# Shaping a nanobody against a SpoVG protein

The target is a bacterial protein of the SpoVG family, possibly a single domain of it. The binding site covers part of a β-sheet, the loops beside it and a short helical stretch. The binder is a 125-residue nanobody. Every structure and outcome here comes from computer modelling, with nothing measured at the bench.

Target sequence: MKDAIISEIQIVPIKPKDGLVGFVSFVLNGWFYLGSIGIYTRLDGNYRLTYPTKDSRNIFYPINREISDAIEKQVIIKFEEVTKPYDRHYKVDSR

Starting nanobody: DVQLVESGGGLVQPGGSLRLSCAASGRTFSRLSFGWFRQAPGKEREFVVAIGSDGSTADAVSLEGRFTISRDNAKNTVYLQINSLRPEDTAVYYCASVLDYRGRFNVFAGELDYWGQGTLVTVSS

Folding the sequences together gives this model.
């Protein structure tokens, strides 16, 4: 798996709502700030990213699967580091 | 442009409640999303709670559901209800906004275009 070229990853965990557990922003390749990216928990307990939409269309999203997976991996690692102190308060996927 | 004016801050006792208001003027209120942020002395500004133009909300997990955002489109006003106040809630509270075309919620301060002056909430022991 190729490493993604993202940096300055910031995470805001939120009170879970309909699977949404947080938001992420990062800098892509030193060129673009990308924000308003949702972090969702799936029924299998894994996380995925949902990129911003307007009128049911993505404003931006990765078009390369390997890059998409690499971004997601980096974000999830950071998300889990940030949410460790709140583990029992926001992880409600056992329901 | 959009102008935001917060009000309702003040001195409160621990365990009390307070409602902050954010009056918006300028652009069409119904197409704006809003967020509340706070900054305690010596700390970085942090996200509290957000509301989209559709009325959906998101709130920071660290605040344990004690903070509720709402909006009244008829009065062009956004509210922050703060319950079970604790001394660590002492901070300047800021209302911020952006046109709701860049995402459902904008929880990072750099994504918000319009900011109020802030209102001080002090929780004394």
């Amino acid at each position: 798996m190729k490493d993604a070229i993202i940096s300055e990853i910031q995470i805001v965990p939120i009170k879970p709502k309909d699977g949404l557990v947080g938001f992420v922003s990062f800098v892509l390749n030193g060129w673009f700030y990308l924000g308003s990216i949702g972090i969702y928990t799936r029924l299998d307990g894994n996380y995925r990213l949902t990129y911003p939409t307007k009128d049911s269309r993505n404003i931006f999203y990765p078009i390369n699967r390997e890059i998409s997976d690499a971004i997601e991996k980096q974000v999830i690692i950071k998300f889990e580091e940030v949410t460790k102190p709140y583990d029992r308060h926001y992880k409600v996927d056992s329901r | 442009d959009v102008q935001l004016v917060e009000s309702g801050g003040g001195l409160v006792q621990p365990g009390g409640s307070l409602r902050l208001s954010c009056a918006a003027s300028g652009r069409t209120f119904s197409r704006l999303s809003f967020g509340w942020f706070r900054q305690a002395p010596g700390k970085e500004r942090e996200f509290v709670v957000a509301i989209g133009s559709d009325g959906s909300t998101a709130d920071a997990v660290s605040l344990e559901g004690r903070f509720t955002i709402s909006r009244d489109n008829a009065k062009n006003t956004v509210y922050l209800q703060i319950n079970s106040l604790r001394p660590e809630d002492t901070a300047v509270y800021y209302c911020a906004s952006v046109l709701d075309y860049r995402g459902r919620f904008n929880v990072f301060a750099g994504e918000l275009d319009y900011w109020g002056q802030g209102t001080l909430v002090t929780v004394s022991s």

Residues are numbered sequentially along each chain, without an antibody numbering scheme. Every replacement is in the nanobody, and each mutant is built from and compared with the running best, initially the starting design.

## The starting interface

The nanobody's Thr57 and Asp59 in CDR2, along with framework Val61, make backbone hydrogen bonds to target Lys17, Lys15 and Pro13, respectively. Framework Phe47 rests on target Val12. From CDR3, Phe105, Val107 and Phe108 cover the sheet around target Val12 and Phe23, while Asn106 and Glu111 hydrogen-bond to target Ser36.

## CDR1 and the early part of CDR3

The first mutant combines R31Y and G103P. Arg31, in CDR1, has no lasting contact with the target, and Gly103, in CDR3, only grazes target Thr53. Predicted binding is much weaker, and the model cannot place the nanobody with confidence. Proline may forbid a backbone shape that glycine allows, but this mutant cannot separate the two replacements.

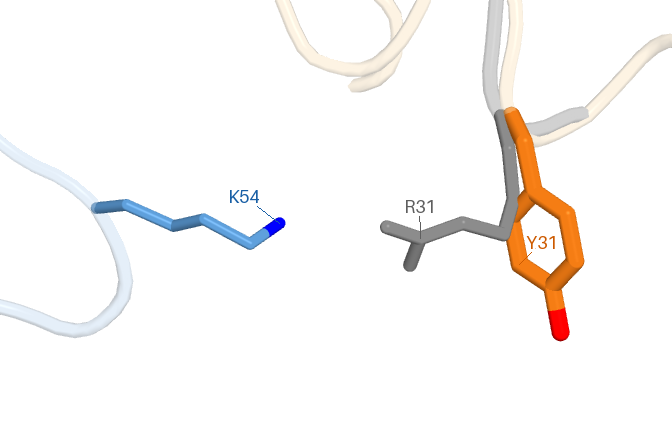
R31Y near target Lys54, with the mutant laid onto the earlier design's pose; in the close-ups, old side chains are gray, new ones orange and target residues blue. The close-ups each come from a single predicted structure, whose polar contacts are dashed; the text follows the consensus of the predictions, so the two can differ.

R102P replaces a CDR3 arginine that brushes target Ser36, Pro52 and Ile59. Predicted affinity is about the same. The proline settles against target Ile59, while the nanobody's Asn106 loses its hydrogen bond to target Ser36. These changes may offset each other, or neither may matter much. The running best stays as it is.

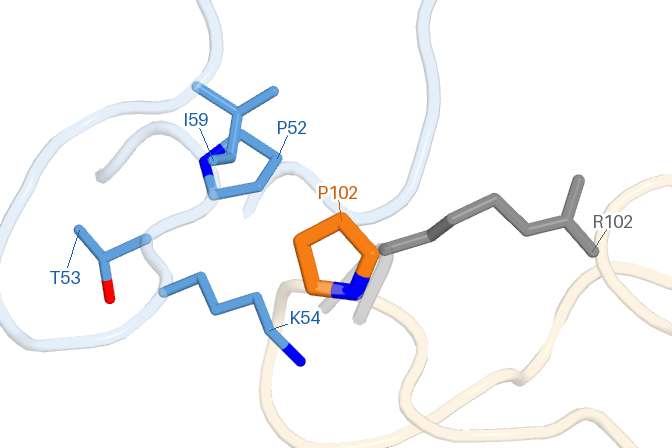
R102P with target Pro52, Thr53, Lys54 and Ile59.

Next comes R31Y alone, replacing the CDR1 arginine that makes no persistent contact. It comes out behind in the prediction. The tyrosine finds no steady partner either, so contacts do not explain the loss. Because the drop is smaller than in the first mutant, G103P probably added harm of its own there.

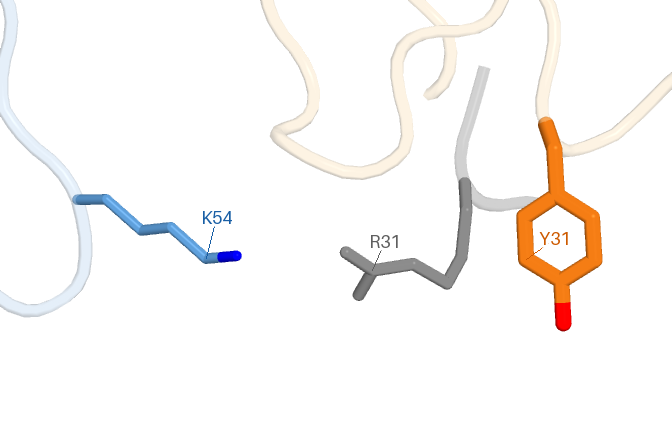
R31Y near target Lys54.

R102P is then paired with N106F, exchanging both the lightly touching arginine and the asparagine bonded to target Ser36. The pair is predicted to be harmless, though no improvement, and is not kept. Pro102 now has no steady contact, and Phe106 lies against target Ser36. The asparagine's hydrogen bond appears dispensable.

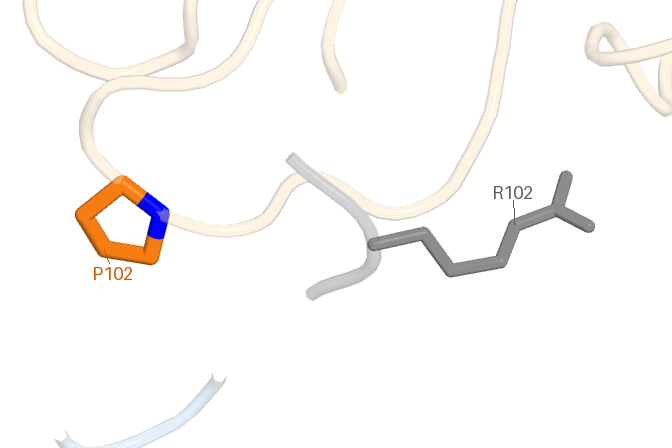
R102P, with the old binder laid onto the new pose and no target residue close enough to draw.

## Where CDR3 meets the sheet

R31T and V107I change the noncontacting CDR1 arginine and a valine that sits on target Val12 and Phe23. Predicted affinity is far lower, with no reliable pose. Isoleucine's extra carbon could crowd a snug spot, but position 31 has already proved sensitive, so either replacement could be responsible.

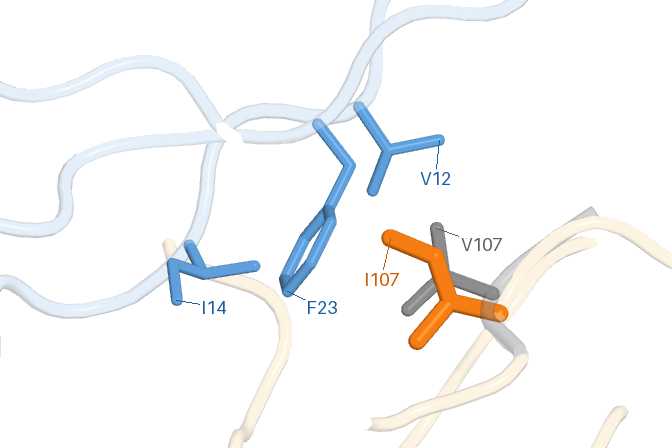
V107I with target Val12, Ile14 and Phe23.

The next mutant carries R102K and F108T. Arg102 is peripheral, whereas Phe108 spreads across target Gln10, Ile11, Val12, Phe23, Val24 and Ser25. It falls far behind in the prediction and has no confident placement. Since position 102 tolerates even proline, the likelier cause is F108T: a small, polar threonine cannot cover the surface that an aromatic ring does.

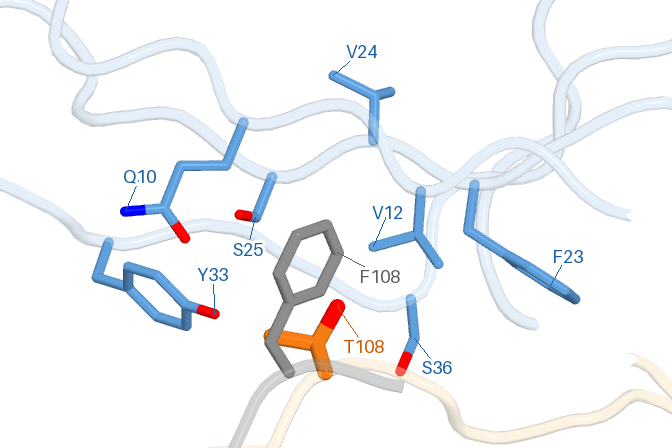
F108T with target Gln10, Val12, Phe23, Val24, Ser25, Tyr33 and Ser36.

F105Y adds a hydroxyl to the ring that leans on target Phe23. This replacement is predicted to be very harmful, leaving no trustworthy pose to inspect. One possibility is that the hydroxyl lands in greasy surroundings, where it would give up water without finding a hydrogen-bond partner.

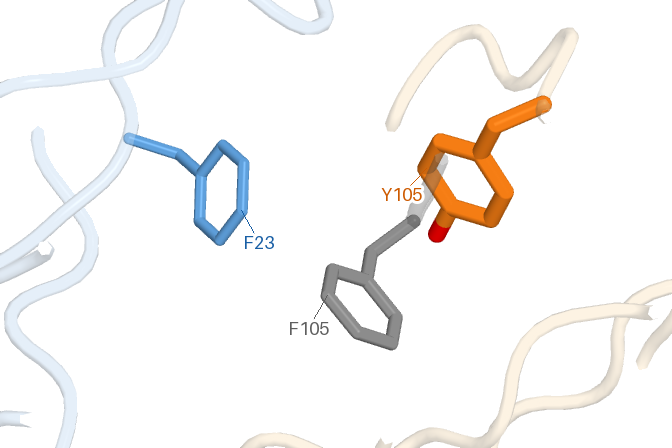
F105Y beside target Phe23, with the mutant laid onto the earlier design's pose.

Y101E and E111V come together. Tyr101 skims target Lys54 and Ile59. Glu111 hydrogen-bonds to target Tyr33 and Ser36, including the serine's backbone, and rests against Tyr33 and Gly35. Predicted binding weakens sharply, and the pose becomes uncertain. Valine's side chain can make none of those bonds, which makes E111V the natural suspect, although the new charge at 101 may contribute.

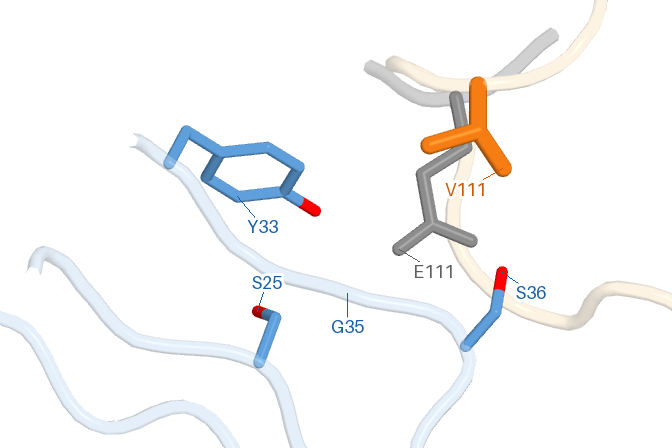
E111V with target Ser25, Tyr33, Gly35 and Ser36.

## CDR2 and the flanks of CDR3

A58L enlarges a CDR2 alanine that touches target Ile14, and G110Q gives a side chain to a CDR3 glycine with no steady contact. Predicted affinity is higher, and this mutant becomes the running best. Leu58 reaches target Phe23 as well as Ile14, and Gln110 lies against target Tyr33. The nanobody's Asp59 stops packing against target Lys15. Both new side chains plausibly cover surface that was left open, but their shares of the gain are unknown.

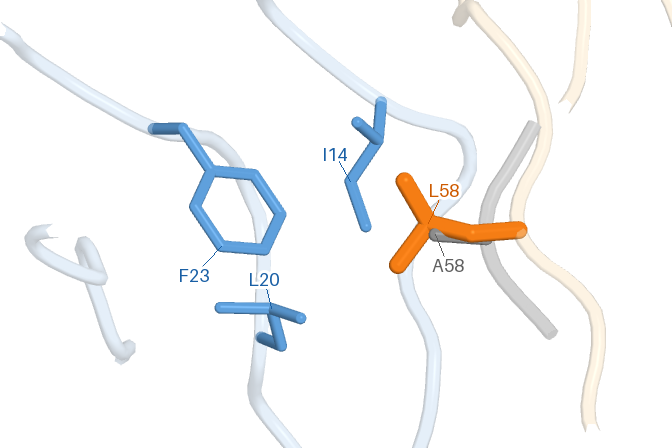
A58L with target Ile14, Leu20 and Phe23.

On that background come D100S and Y101I. Asp100 has no regular partner on the target, and Tyr101 just reaches target Lys54. The pair comes out ahead in the prediction and joins the running best. Ser100 still makes no steady contact and Ile101 only grazes target Thr53, but the nanobody's Arg104 now packs against target Ser36. The benefit may therefore be indirect, through the way CDR3 sits, and cannot be assigned to either replacement.

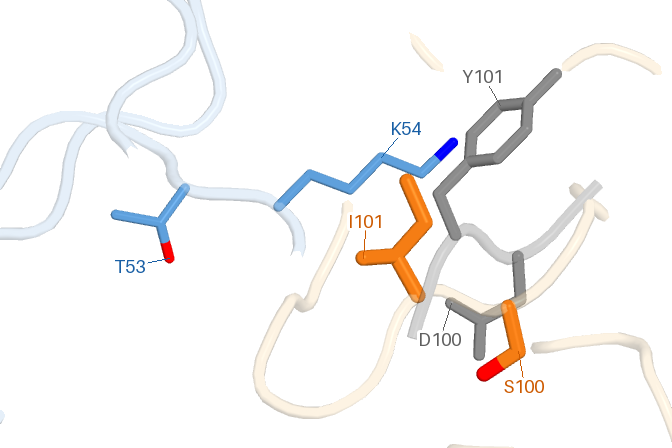
Y101I and D100S near target Thr53 and Lys54.

## CDR3 across the sheet and its neighboring loops

I101L and F108R replace the isoleucine near target Thr53 and the ring covering target Gln10, Val12, Phe23, Val24 and Ser25. Predicted binding is much weaker, and no convincing pose emerges. The leucine is a modest change at a marginal contact. Arginine would put a charge on a largely hydrophobic patch, which seems the more probable cause.

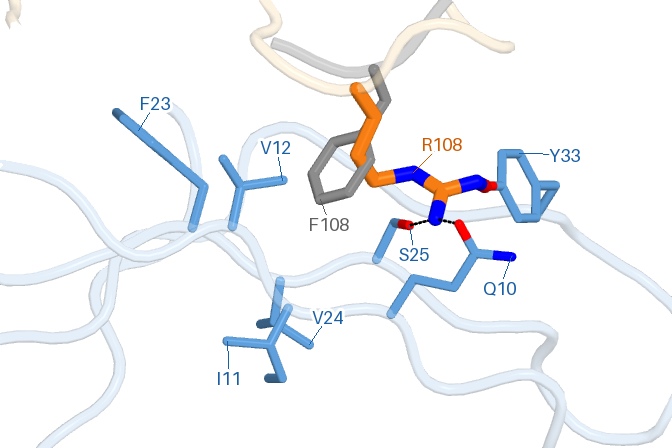
F108R with target Gln10, Ile11, Val12, Phe23, Val24, Ser25 and Tyr33.

R104F is tried with V107L. In the running best, Arg104 lies against target Ser36 and hydrogen-bonds to the backbone of target Thr53, while Val107 touches target Val12 and Phe23. Predicted affinity is lower. Phe104 contacts target Ser36, Pro52 and Ile59, Leu107 keeps the valine's partners, and the nanobody's Phe105 gains a backbone hydrogen bond to target Ser36. The new contacts evidently do not pay for the change, perhaps because the arginine's bond is gone or because leucine fits less well.

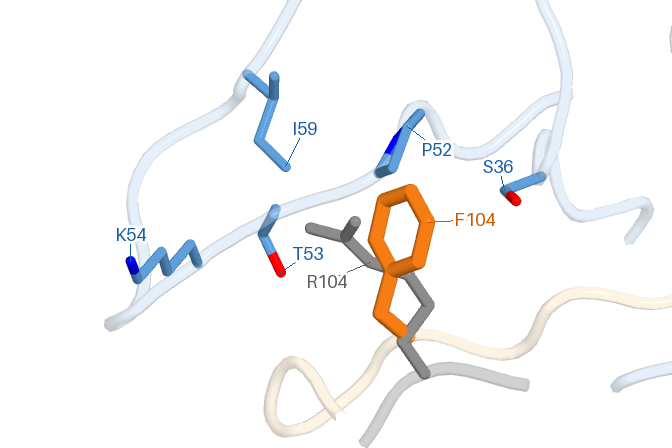
R104F with target Ser36, Pro52, Thr53, Lys54 and Ile59.

V107I returns alongside Q110A, altering the valine on target Val12 and Phe23 and the glutamine on target Tyr33. The mutant comes out far behind in the prediction. Both new residues keep the same partners, and Arg104 loses its bond to the backbone of target Thr53, which seems little to explain so large a drop. Every mutant that enlarges Val107 has fared worse, hinting at a tight fit, though each carries a second replacement.

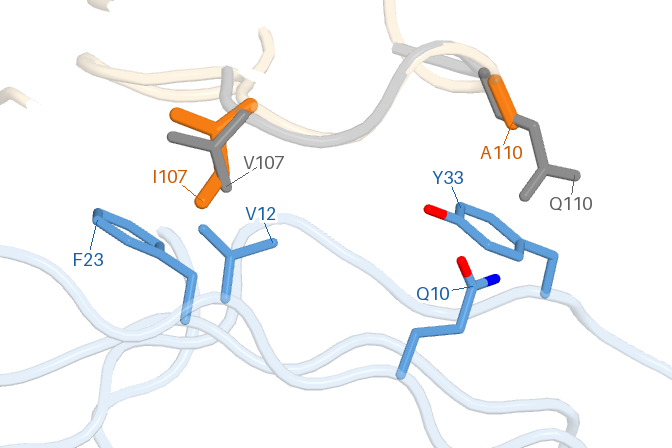
V107I and Q110A with target Gln10, Val12, Phe23 and Tyr33.

I101V and F108N shrink both the isoleucine that brushes target Thr53 and the ring spanning the sheet. Together they are predicted to be very harmful. Val101 grazes target Lys54, and Asn108 makes only glancing contact with target Gln10, Val12, Val24, Ser25 and Tyr33, missing Phe23. The nanobody's Phe105 gains a backbone bond to target Ser36, but Glu111 loses one of its bonds to that serine and Val61 leaves target His89. The thinner coverage suggests that position 108 needs a broad, nonpolar side chain.

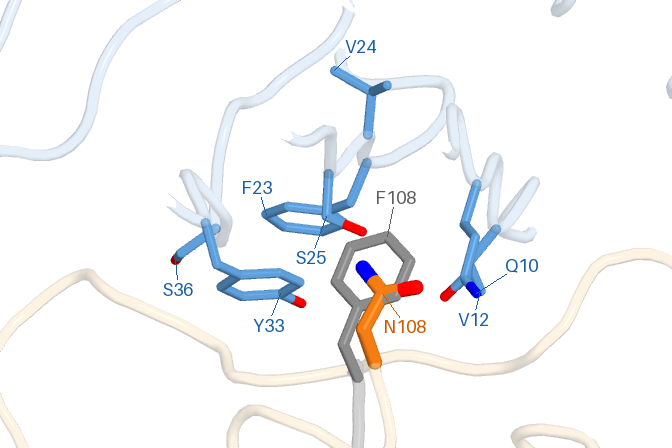
F108N with target Gln10, Val12, Phe23, Val24, Ser25, Tyr33 and Ser36.

F105L and Q110L put leucines in place of the ring on target Phe23 and the glutamine on target Tyr33. Predicted binding is weaker. Leu110 stays on Tyr33, but Leu105 hardly reaches Phe23. Elsewhere, Arg104 picks up target Pro52 and Leu58 slips off target Ile14. Losing the contact between aromatic rings is a reasonable explanation, though Q110L is not cleared.

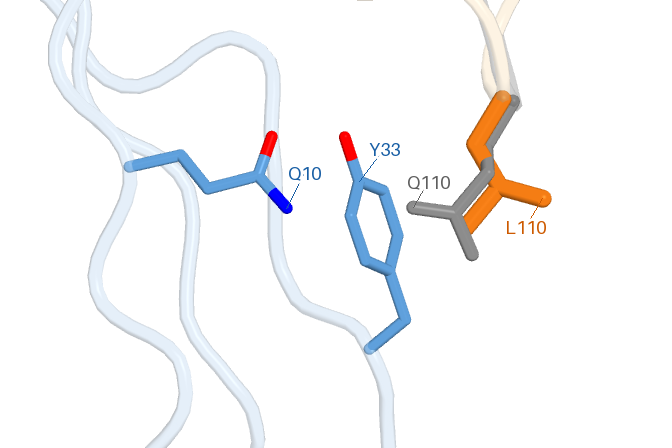
Q110L with target Gln10 and Tyr33.

## CDR2 and its CDR3 partners

L58A and E111A trim the leucine on target Ile14 and Phe23 and the glutamate bonded to target Tyr33 and Ser36. Predicted affinity drops steeply, and the model finds no dependable pose. The starting design docked with alanine at 58, so the lost glutamate probably accounts for much of this, in keeping with the earlier E111V mutant.

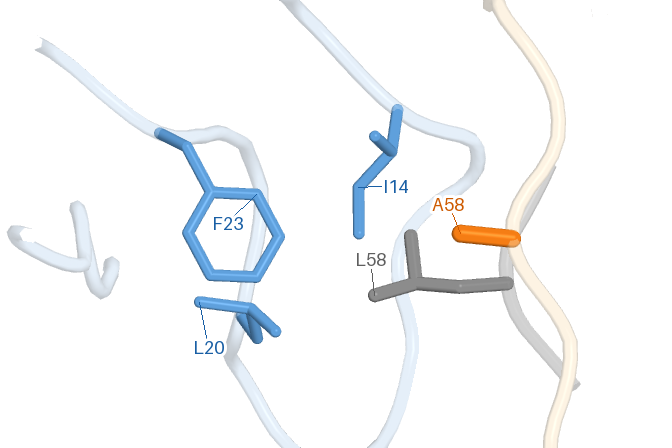
L58A with target Ile14, Leu20 and Phe23.

F105W offers a larger ring in place of the one against target Phe23. Predicted binding is essentially unchanged, and the replacement is not adopted. The tryptophan rests on target Lys17 and Leu20 instead, and the nanobody's Asp59 regains its packing on target Lys15. Meanwhile, Arg104 loses its contacts with target Ser36 and Thr53, and Asn106 its bond to Ser36. This looks like an even trade, and it suggests that size alone was not tyrosine's problem here.

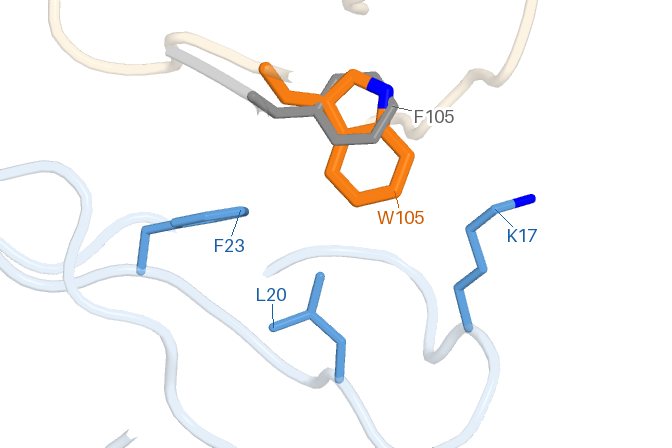
F105W with target Lys17, Leu20 and Phe23.

G52T changes a CDR2 glycine that has no sustained contact with the target. Predicted binding is stronger, making this the new running best. The nanobody's Thr52 has no steady contact either, and Asn106 loses its bond to target Ser36, so contacts do not account for the gain. Threonine allows fewer backbone shapes than glycine and might steady CDR2.

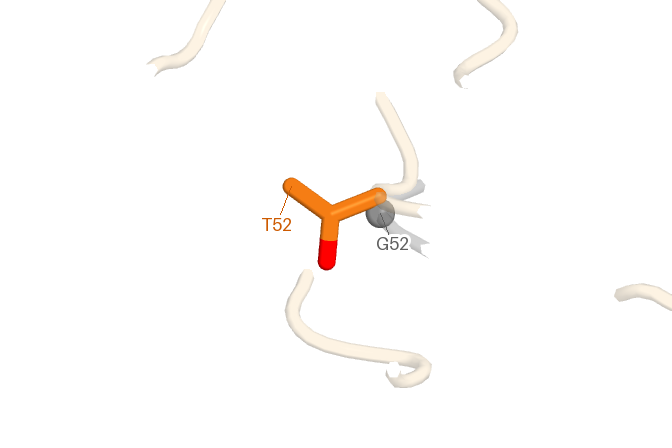
G52T, with no target residue close enough to draw.

## What this target wants from a binder

The best design overall carries G52T, A58L, D100S, Y101I and G110Q. Its predicted binding is much stronger than the starting nanobody's, although the modelled interface is only moderately confident.

Final nanobody: DVQLVESGGGLVQPGGSLRLSCAASGRTFSRLSFGWFRQAPGKEREFVVAITSDGSTLDAVSLEGRFTISRDNAKNTVYLQINSLRPEDTAVYYCASVLSIRGRFNVFAQELDYWGQGTLVTVSS

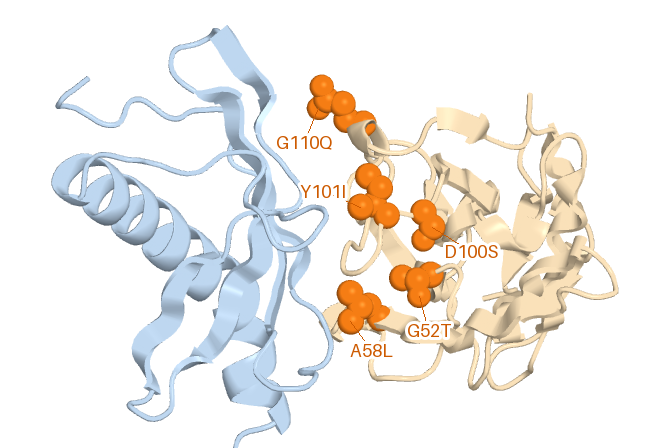
The whole final complex, with the target pale blue, the binder pale orange and the side chains that differ from the start shown as orange spheres.

The predictions favor a hydrophobic core over target Val12 and Phe23, with a broad phenylalanine at nanobody position 108 and a compact valine at 107. Position 105 does best with phenylalanine or tryptophan. Leucine at 58 extends this core, reaching target Ile14, Lys17, Leu20 and Phe23 in the final model. Alongside it, nanobody positions 57, 59 and 61 retain their backbone bonds to the target, while Val61 and Ser62 rest on target Tyr86.

At the rim, the predictions favor polar side chains: Glu111 bonded to target Tyr33 and Ser36, Gln110 against Tyr33, and Arg104 reaching the backbone of target Thr53. Threonine at 52 and the pairing of Ser100 with Ile101 are favored despite little direct contact. Positions 102 and 106 appear more forgiving.

The predictions argue against tyrosine at 31 or 105. Less directly, since the evidence comes from paired replacements, they also disfavor small polar or charged residues at 108, larger ones at 107, proline at 103 and the loss of glutamate at 111.